Antibody Fv design against a zinc finger protein

Target sequence: MSEIVVYELDRPGAARSPAASSAGPASGAERRVRKVHAAPAAPGSRTTTGPRTLCGKDTFAMETAGWKPSEHPGAPWYPEEHASVVCPDCDAVMET

Starting Fv, heavy and light variable domains: VH: EVQLQQSGAELVKPGASVKLSCKASGYTFTDYLMHWVKQRPGQGLEWIGLIYTGFGEAYYNEKFKTRATLTVDKSSSTAYMQLSSLTSEDSAVYYCARTEPGSLYKDMDVWGTGTTVTVSS VL: QIVLTQSPALMAASPGEKVTITCSVSSSVDTSFFHWYQQKSETSPKPWIYGTSNLVSGVPIRFSGSGSGTSYSLTISSLEAEDAATYYCQQIYSPRSTFGGGTKLEIK

Predicted complex (target, then binder):
């Protein structure tokens, strides 16, 4: 079974006080990666994940990174730019 | 052209079951989730559930969980909804609609043609 | 669990008027997962506004959407006869979805 990297996203201003969050529309706001997970890919798909990450979190609200660890041999299973936010439980599974 | 073609109208008796179909064309069936939505005459939209077409795992509105079953046949690119123990309250138009699971928005971007189910004695 | 309450349920307005339809959500939802659909008689719902404020391709620019948290709205800046329809709000609370009860908009 192959895996796809998925991103748990943060929203600019989403955690701010109610006064700050009402300043403007959130649609189209930049999306920051809060955490990087791995999830099983649907059979034959490069973009579609199953319902849960390897660590058991719901993937529905997550964004597919367009990154398959199997296509990057010799590299970490995740994009290096996000190394600081890699899910430790997913990392433990991927490193075995 | 992306299309979701739904099966024809059903006339059924109370207590029976019905199995509705939704055939996808113009895209890769397992790349999208499939929703089912109910609309009674003159009423609003009511979400029934969704299925991960590539995995066969379904999630249901609690109202329908004991009577609805969502399935897929990947070889024919067809999603199914079976609804059992029918009553007159089940008389409605039933829609399928797709969602791209990796999208930022998760909106239902393509809707099926709808199947009218009439439950009468 | 999450309830969407649309207001008004039914309204009529004259061509050229500004129309605002509201949708209240019982718990705060992500604006990216909030959408509007237009449905005309005897047809399937059509995607209309996605992610709170993004118009689906082909939707007239007189339509706009806004909101955050628990309060959302759809606005038509200058009503036209073709805008007569029922409008539904939708939210997604992973993986489940709910719709508002609809607002039927008629032309006077």
């Amino acid at each position: 079974m192959s895996e796809i990297v998925v991103y748990e996203l943060d929203r600019p201003g989403a955690a701010r006080s109610p006064a700050a969050s009402s300043a403007g529309p959130a649609s189209g706001a930049e999306r920051r990666v809060r955490k990087v997970h791995a999830a099983p890919a649907a059979p034959g798909s490069r973009t579609t994940t199953g319902p849960r990450t390897l660590c058991g979190k719901d993937t529905f609200a997550m964004e597919t990174a367009g990154w398959k660890p199997s296509e990057h041999p010799g590299a970490p299973w995740y994009p290096e730019e996000h190394a600081s936010v890699v899910c430790p439980d997913c990392d433990a599974v991927m490193e075995t | 052209e992306v299309q979701l073609q739904q099966s024809g109208a059903e006339l059924v008796k109370p207590g029976a079951s019905v199995k509705l179909s939704c055939k996808a064309s113009g895209y890769t069936f397992t790349d999208y989730l499939m929703h089912w939505v109910k609309q009674r005459p003159g009423q609003g939209l009511e979400w029934i559930g969704l299925i991960y077409t590539g995995f066969g795992e379904a999630y249901y509105n609690e109202k329908f969980k004991t009577r609805a079953t969502l399935t897929v046949d990947k070889s024919s690119s067809t999603a199914y909804m079976q609804l059992s123990s029918l009553t007159s309250e089940d008389s409605a138009v039933y829609y399928c609609a797709r969602t791209e699971p990796g999208s930022l928005y998760k909106d239902m971007d393509v809707w099926g043609t709808g199947t009218t189910v009439t439950v009468s004695s | 669990q999450i309830v969407l309450t649309q207001s008004p349920a039914l309204m009529a307005a004259s061509p050229g008027e500004k129309v605002t339809i509201t949708c209240s959500v019982s718990s705060s939802v992500d604006t990216s997962f909030f959408h509007w659909y237009q449905q005309k008689s005897e047809t399937s719902p059509k995607p209309w506004i996605y992610g709170t404020s993004n118009l689906v391709s082909g939707v007239p620019i007189r339509f706009s959407g806004s909101g955050s948290g628990t309060s959302y709205s759809l606005t038509i800046s200058s009503l036209e006869a073709e805008d007569a329809a029922t409008y539904y709000c939708q939210q997604i609370y992973s993986p489940r979805s709910t719709f508002g009860g609809g607002t039927k908009l008629e032309i006077k």

The site is made mostly of target loops. In the starting design, heavy-chain CDR-H2 lies over target P40 to A42 and T49 to R52, while side chains from both chains gather around target F60. Light-chain CDR-L1 meets target R11 and R31. Numbering runs sequentially along each chain and follows no antibody scheme. All structures and outcomes here come from computational predictions of the interface, not from measurement.

Step 1. Heavy-chain F55->I + light-chain S94->W is predicted to bind far worse than the starting design. Heavy-chain F55, in CDR-H2, rests against target P40, A41, A42, T49 and G50, and light-chain S94, in CDR-L3, touches target F60. The variant has no reliable placement. Losing a flat ring over those small residues could be responsible, as could crowding target F60 with tryptophan.

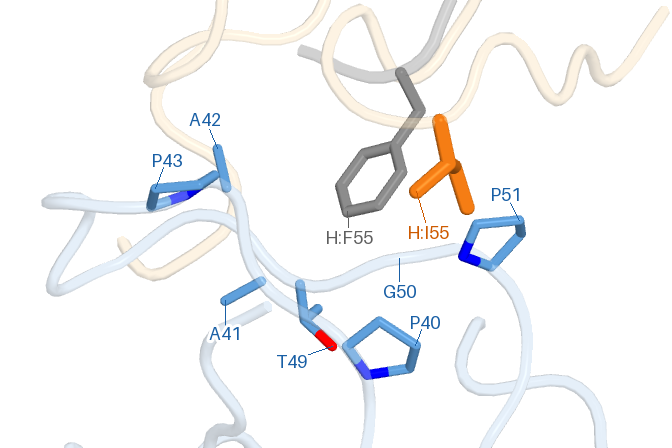
Heavy-chain F55->I near target P40 to P43 and T49 to P51, with the old side chain gray, the new one orange and target residues blue. In every panel, a dashed line is a polar contact in that particular model; some don't hold up in repeat predictions, and the text doesn't count them.

Step 2. With heavy-chain F55->L + E57->V, the modelled interface deteriorates sharply. Besides removing the ring at 55, this takes away heavy-chain E57, which lies against target P51 and forms a salt bridge with target R52. Valine cannot make that charge pair. The prediction settles on no clear pose, and the cost cannot be divided between the edits.

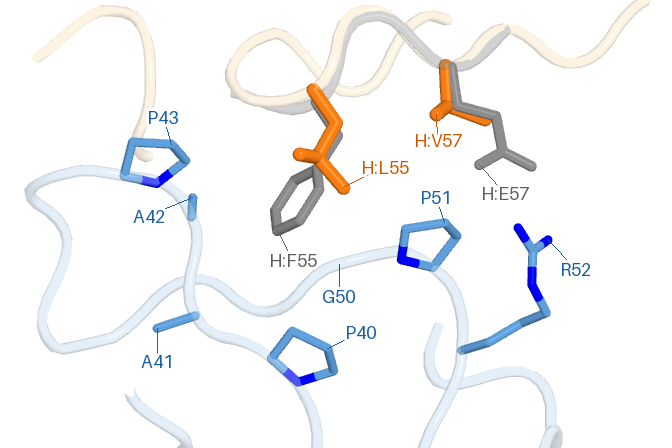
Heavy-chain F55->L + E57->V laid onto the earlier pose, near target P40 to P43 and G50 to R52.

Step 3. Heavy-chain K106->D + light-chain P95->H is also expected to bind much worse. Heavy-chain K106, in CDR-H3, hydrogen-bonds to the backbone of target F60 and M62 and lies along F60 and A61. Aspartate is shorter and cannot donate those bonds. Light-chain P95 touches target F60 and probably helps shape CDR-L3. Either loss could explain why no dependable pose emerges.

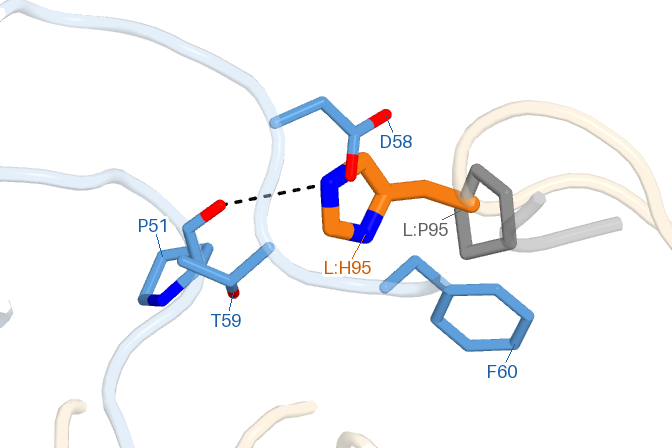
Light-chain P95->H beside target P51, D58, T59 and F60.

Step 4. Heavy-chain Y52->M is predicted to bind worse. The tyrosine, in CDR-H2, covers target G50 and P51, whereas the methionine variant cannot be placed with confidence. Aromatic rings sit well against proline and the exposed backbone of glycine, so a flexible hydrophobic chain is probably a poor substitute.

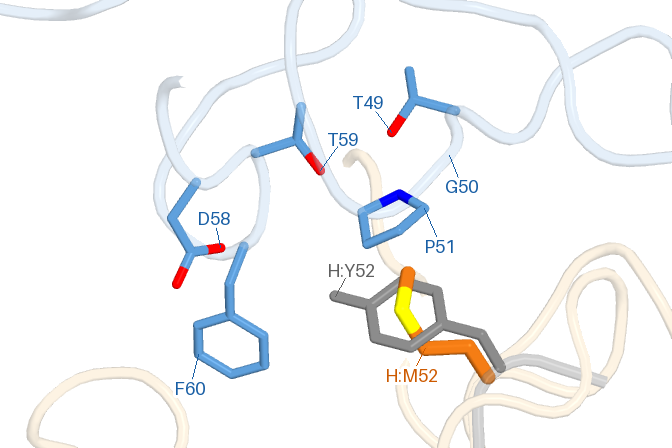
Heavy-chain Y52->M near target T49 to P51 and D58 to F60.

Step 5. Light-chain T31->V leaves the modelled interface about as good as before. Neither residue makes lasting contact with the target from this CDR-L1 position. Nearby, light-chain D30 and F33 gain packing against target R11, with no net benefit. The starting design remains the current lead.

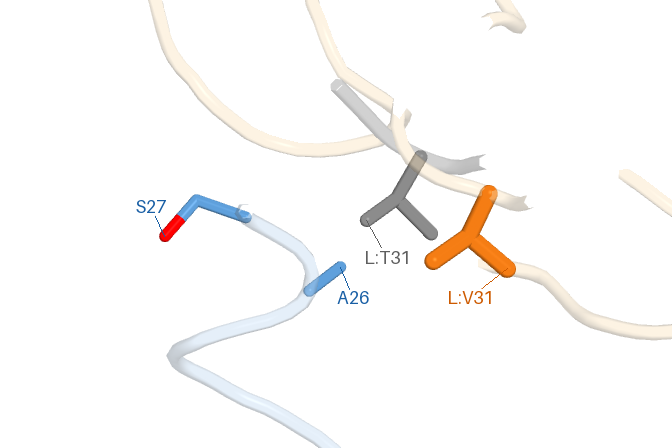
Light-chain T31->V with target A26 and S27.

Step 6. For heavy-chain Y52->R, predicted binding is far worse. The ring over target G50 and P51 is gone, and no trustworthy pose remains. Arginine's larger penalty compared with methionine may reflect the cost of bringing a charge onto a mostly nonpolar patch next to target R52.

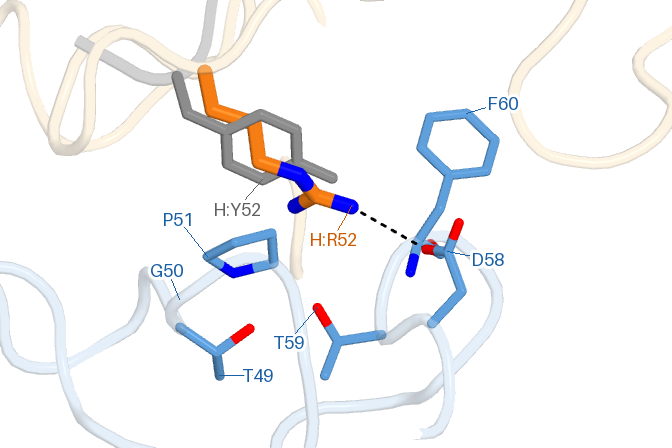
Heavy-chain Y52->R near target T49 to P51 and D58 to F60.

Step 7. Heavy-chain K106->N + light-chain G51->F makes the modelled interface deteriorate greatly. Asparagine can donate hydrogen bonds, but may be too short to reach the target F60 and M62 backbone as lysine does. Light-chain G51, in CDR-L2, has no stable target contact, though a large ring there could disturb neighbouring loops. The pose is too uncertain to distinguish these possibilities.

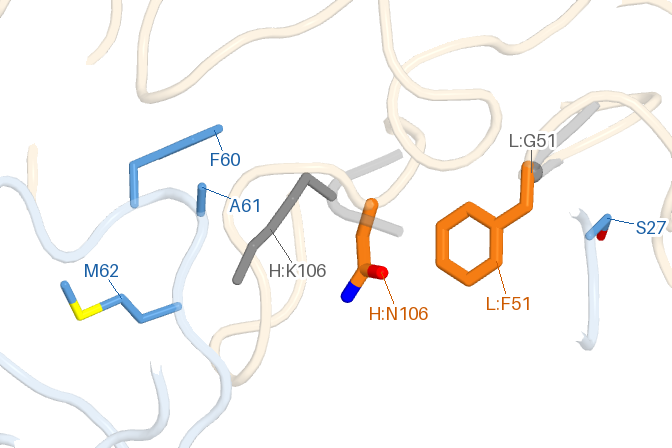
Heavy-chain K106->N + light-chain G51->F laid onto the earlier pose, with target S27 and F60 to M62.

Step 8. Heavy-chain E100->R is predicted to bind better and becomes the current lead. Neither side chain at this CDR-H3 position holds a steady target contact, but the pose shifts. Heavy-chain S103 now meets target E63, and light-chain F33 reaches target F60. Meanwhile, heavy-chain Y59 loses its hydrogen bond to target R52, and heavy-chain L104 and K106 lose their packing on target R31 and A61, respectively. These exchanges do not clearly explain the gain, which may be an indirect effect of the charge reversal.

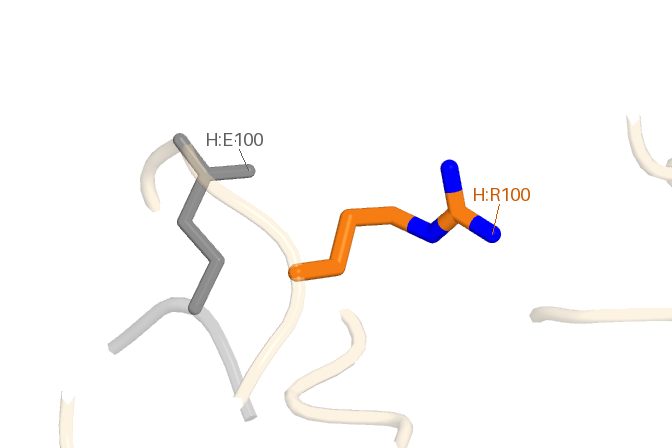
Heavy-chain E100->R, with no target residue close enough to be drawn.

Step 9. The modelled interface deteriorates with heavy-chain S103->R + light-chain F33->Y. In CDR-H3, the arginine trades serine's packing on target E63 and T64 for a salt bridge with E63. The pose moves, and the light-chain tyrosine only grazes target F60 and A61, which phenylalanine lay against. The new salt bridge evidently does not make up for the rest of the change.

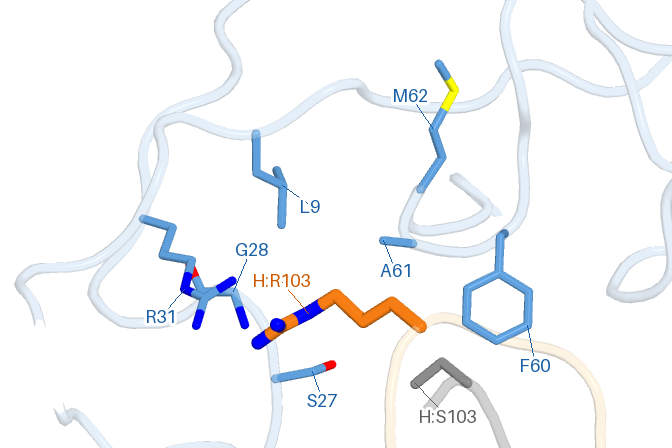
Heavy-chain S103->R with the old binder laid onto the new pose, near target L9, S27, G28, R31 and F60 to M62.

Step 10. With heavy-chain Y52->W, the modelled interface improves, and the edit joins heavy-chain R100 in the current lead. Tryptophan keeps the contacts with target G50 and P51 and extends to F60, so its larger ring plausibly helps by bridging the two patches. As the pose adjusts, heavy-chain D31 and R100 gain hydrogen bonds to target T48 and T47, respectively, and heavy-chain F55 reaches target P51. Packing is lost between heavy-chain Y59 and target P51, heavy-chain S103 and target E63, and light-chain F33 and target F60.

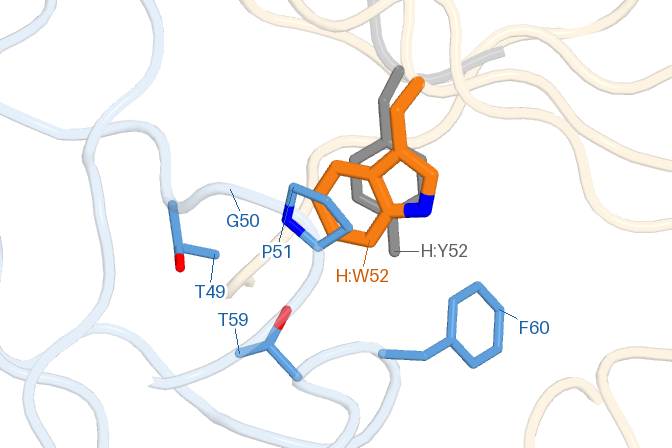
Heavy-chain Y52->W near target T49 to P51, T59 and F60.

Step 11. Light-chain F33->S is predicted to bind worse than the current lead. Phenylalanine rests on target A61, while serine makes no lasting contact and is probably too small to fill that space. Light-chain D30 regains a salt bridge with target R11, but this does not compensate.

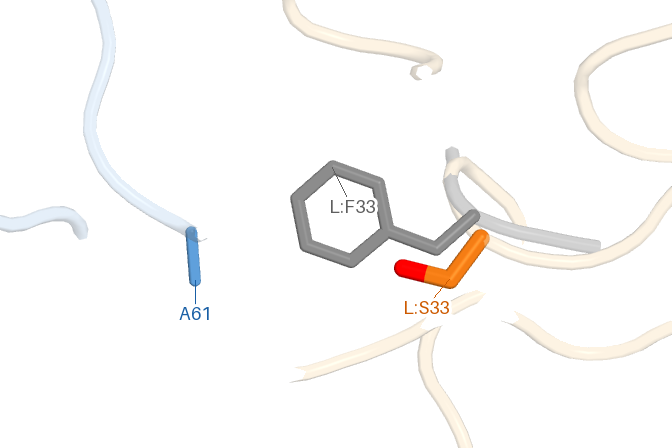
Light-chain F33->S beside target A61.

Step 12. A large deterioration of the modelled interface follows heavy-chain F55->H + light-chain F33->P. The heavy-chain ring covering target A41, A42, G50 and P51 becomes smaller and more polar. In the light chain, proline replaces the ring on target A61 and may distort CDR-L1. No convincing pose is found, and either edit could be the cause.

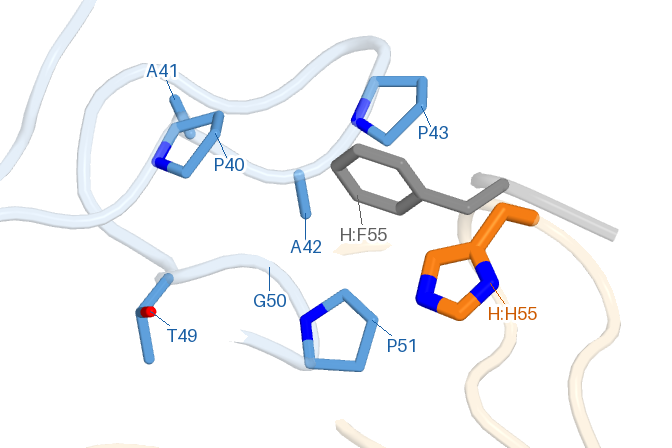
Heavy-chain F55->H near target P40 to P43 and T49 to P51.

Step 13. Heavy-chain F55->W + light-chain Y93->K is expected to bind worse. Tryptophan retains the contacts with target A41, A42, G50 and P51 and adds P43. In CDR-L3, tyrosine only brushes target F60, and lysine makes no steady contact. The contacts alone do not explain the decline. The larger ring may fit less well, or light-chain Y93 may support its loop.

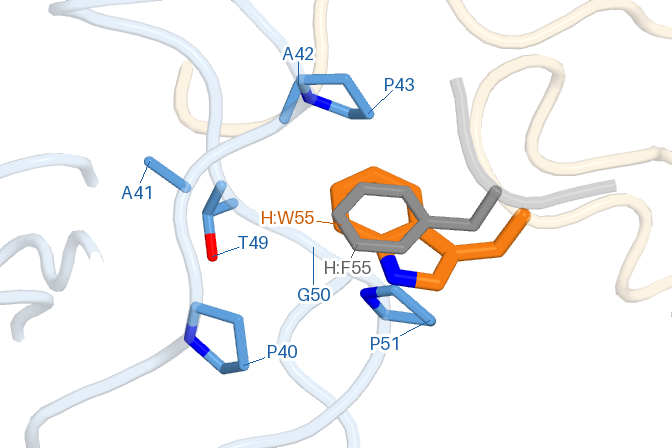
Heavy-chain F55->W near target P40 to P43 and T49 to P51.

Step 14. Predicted binding is much worse with light-chain F33->L. Leucine fails to keep the contact with target A61, and heavy-chain G102 loses its backbone-to-backbone hydrogen bond with target T64. Hydrophobicity alone seems insufficient here. Phenylalanine's shape may also help position CDR-H3, which could explain why leucine costs more than serine.

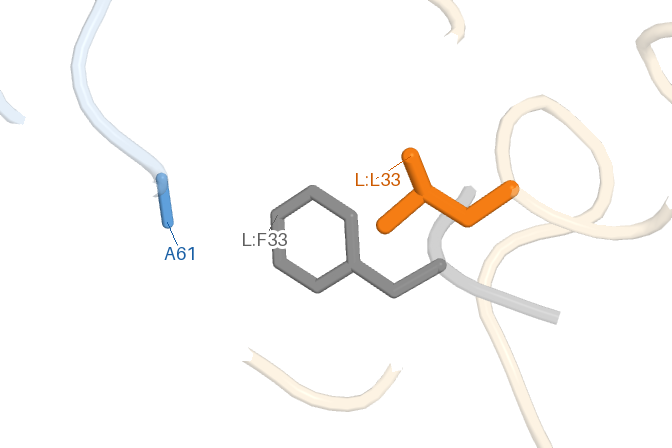
Light-chain F33->L beside target A61.

Step 15. Heavy-chain R100->K + light-chain S32->D is predicted to bind better, and both edits enter the current lead. Lysine keeps the hydrogen bond to target T47. In CDR-L1, serine's hydrogen bond to target R31 gives way to aspartate salt bridges with both R11 and R31. Light-chain D30 and F33 also settle against target R11, although D30 leaves target P12 and heavy-chain K106 ends up near the like charge of R11. The salt bridges are a plausible source of the gain, but neither edit is tested alone.

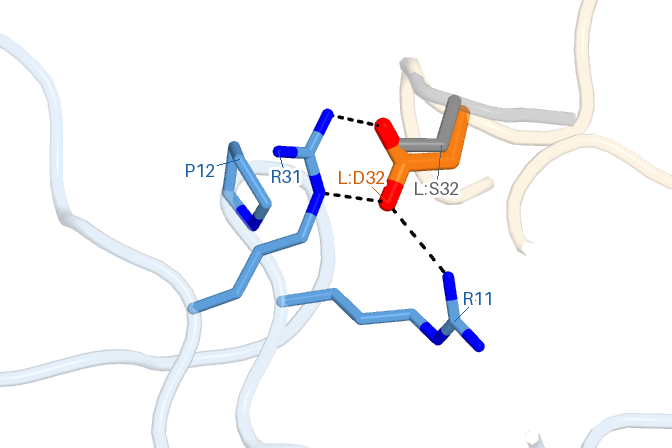
Light-chain S32->D with target R11, P12 and R31.

Step 16. Heavy-chain G102->P makes the modelled interface deteriorate. Glycine, in CDR-H3, forms a backbone hydrogen bond with target T64. Proline, which has no backbone NH, instead presses against target T48, E63 and T64. Heavy-chain T30 gains a bond to the target P43 backbone and light-chain P95 touches target F60, but heavy-chain D31 loses its bond to target T48, and heavy-chain H35 and L50 come away from F60. The added packing probably cannot repay these losses.

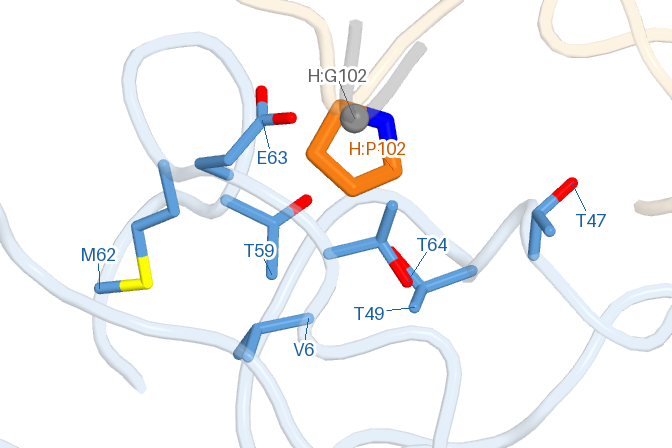
Heavy-chain G102->P near target T47, T49, T59 and M62 to T64.

The best design overall comes from step 15 and differs from the start by heavy-chain Y52->W + heavy-chain E100->K + light-chain S32->D. It is predicted to bind far better than the starting Fv, with moderate confidence in the modelled interface.

Final Fv: VH: EVQLQQSGAELVKPGASVKLSCKASGYTFTDYLMHWVKQRPGQGLEWIGLIWTGFGEAYYNEKFKTRATLTVDKSSSTAYMQLSSLTSEDSAVYYCARTKPGSLYKDMDVWGTGTTVTVSS VL: QIVLTQSPALMAASPGEKVTITCSVSSSVDTDFFHWYQQKSETSPKPWIYGTSNLVSGVPIRFSGSGSGTSYSLTISSLEAEDAATYYCQQIYSPRSTFGGGTKLEIK

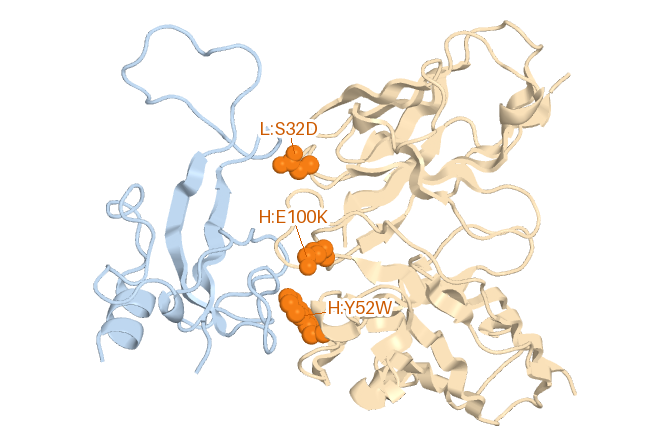
The whole final complex, with the target pale blue, the binder pale orange and side chains that differ from the start as orange spheres.

The predictions favor enclosing target F60, here with heavy-chain L33, H35, L50, W52 and K106 and light-chain I92 and R96. They favor an aromatic ring over target G50 and P51: at heavy-chain 52, tryptophan beats tyrosine, while methionine and arginine fall behind. Phenylalanine is the best-supported choice at light-chain 33, against target A61, and at heavy-chain 55, although every replacement at 55 comes with a second edit.

Around this core, the favored design places acids opposite the target's arginines, with light-chain D32 between R11 and R31 and heavy-chain E57 at R52. Heavy-chain D31 hydrogen-bonds to target S45 and T48, and light-chain R96 pairs with target D58. In CDR-H3, the predictions favor a basic residue at heavy-chain 100, near target T47, and glycine at 102 for the backbone bond to target T64. Lysine at 106 appears worth keeping for its reach to the target F60 and M62 backbone, again on evidence from paired edits. The changes to avoid are those that remove the key rings, shorten that lysine or put proline at heavy-chain 102, and an extra contact is not by itself a reason to expect better binding.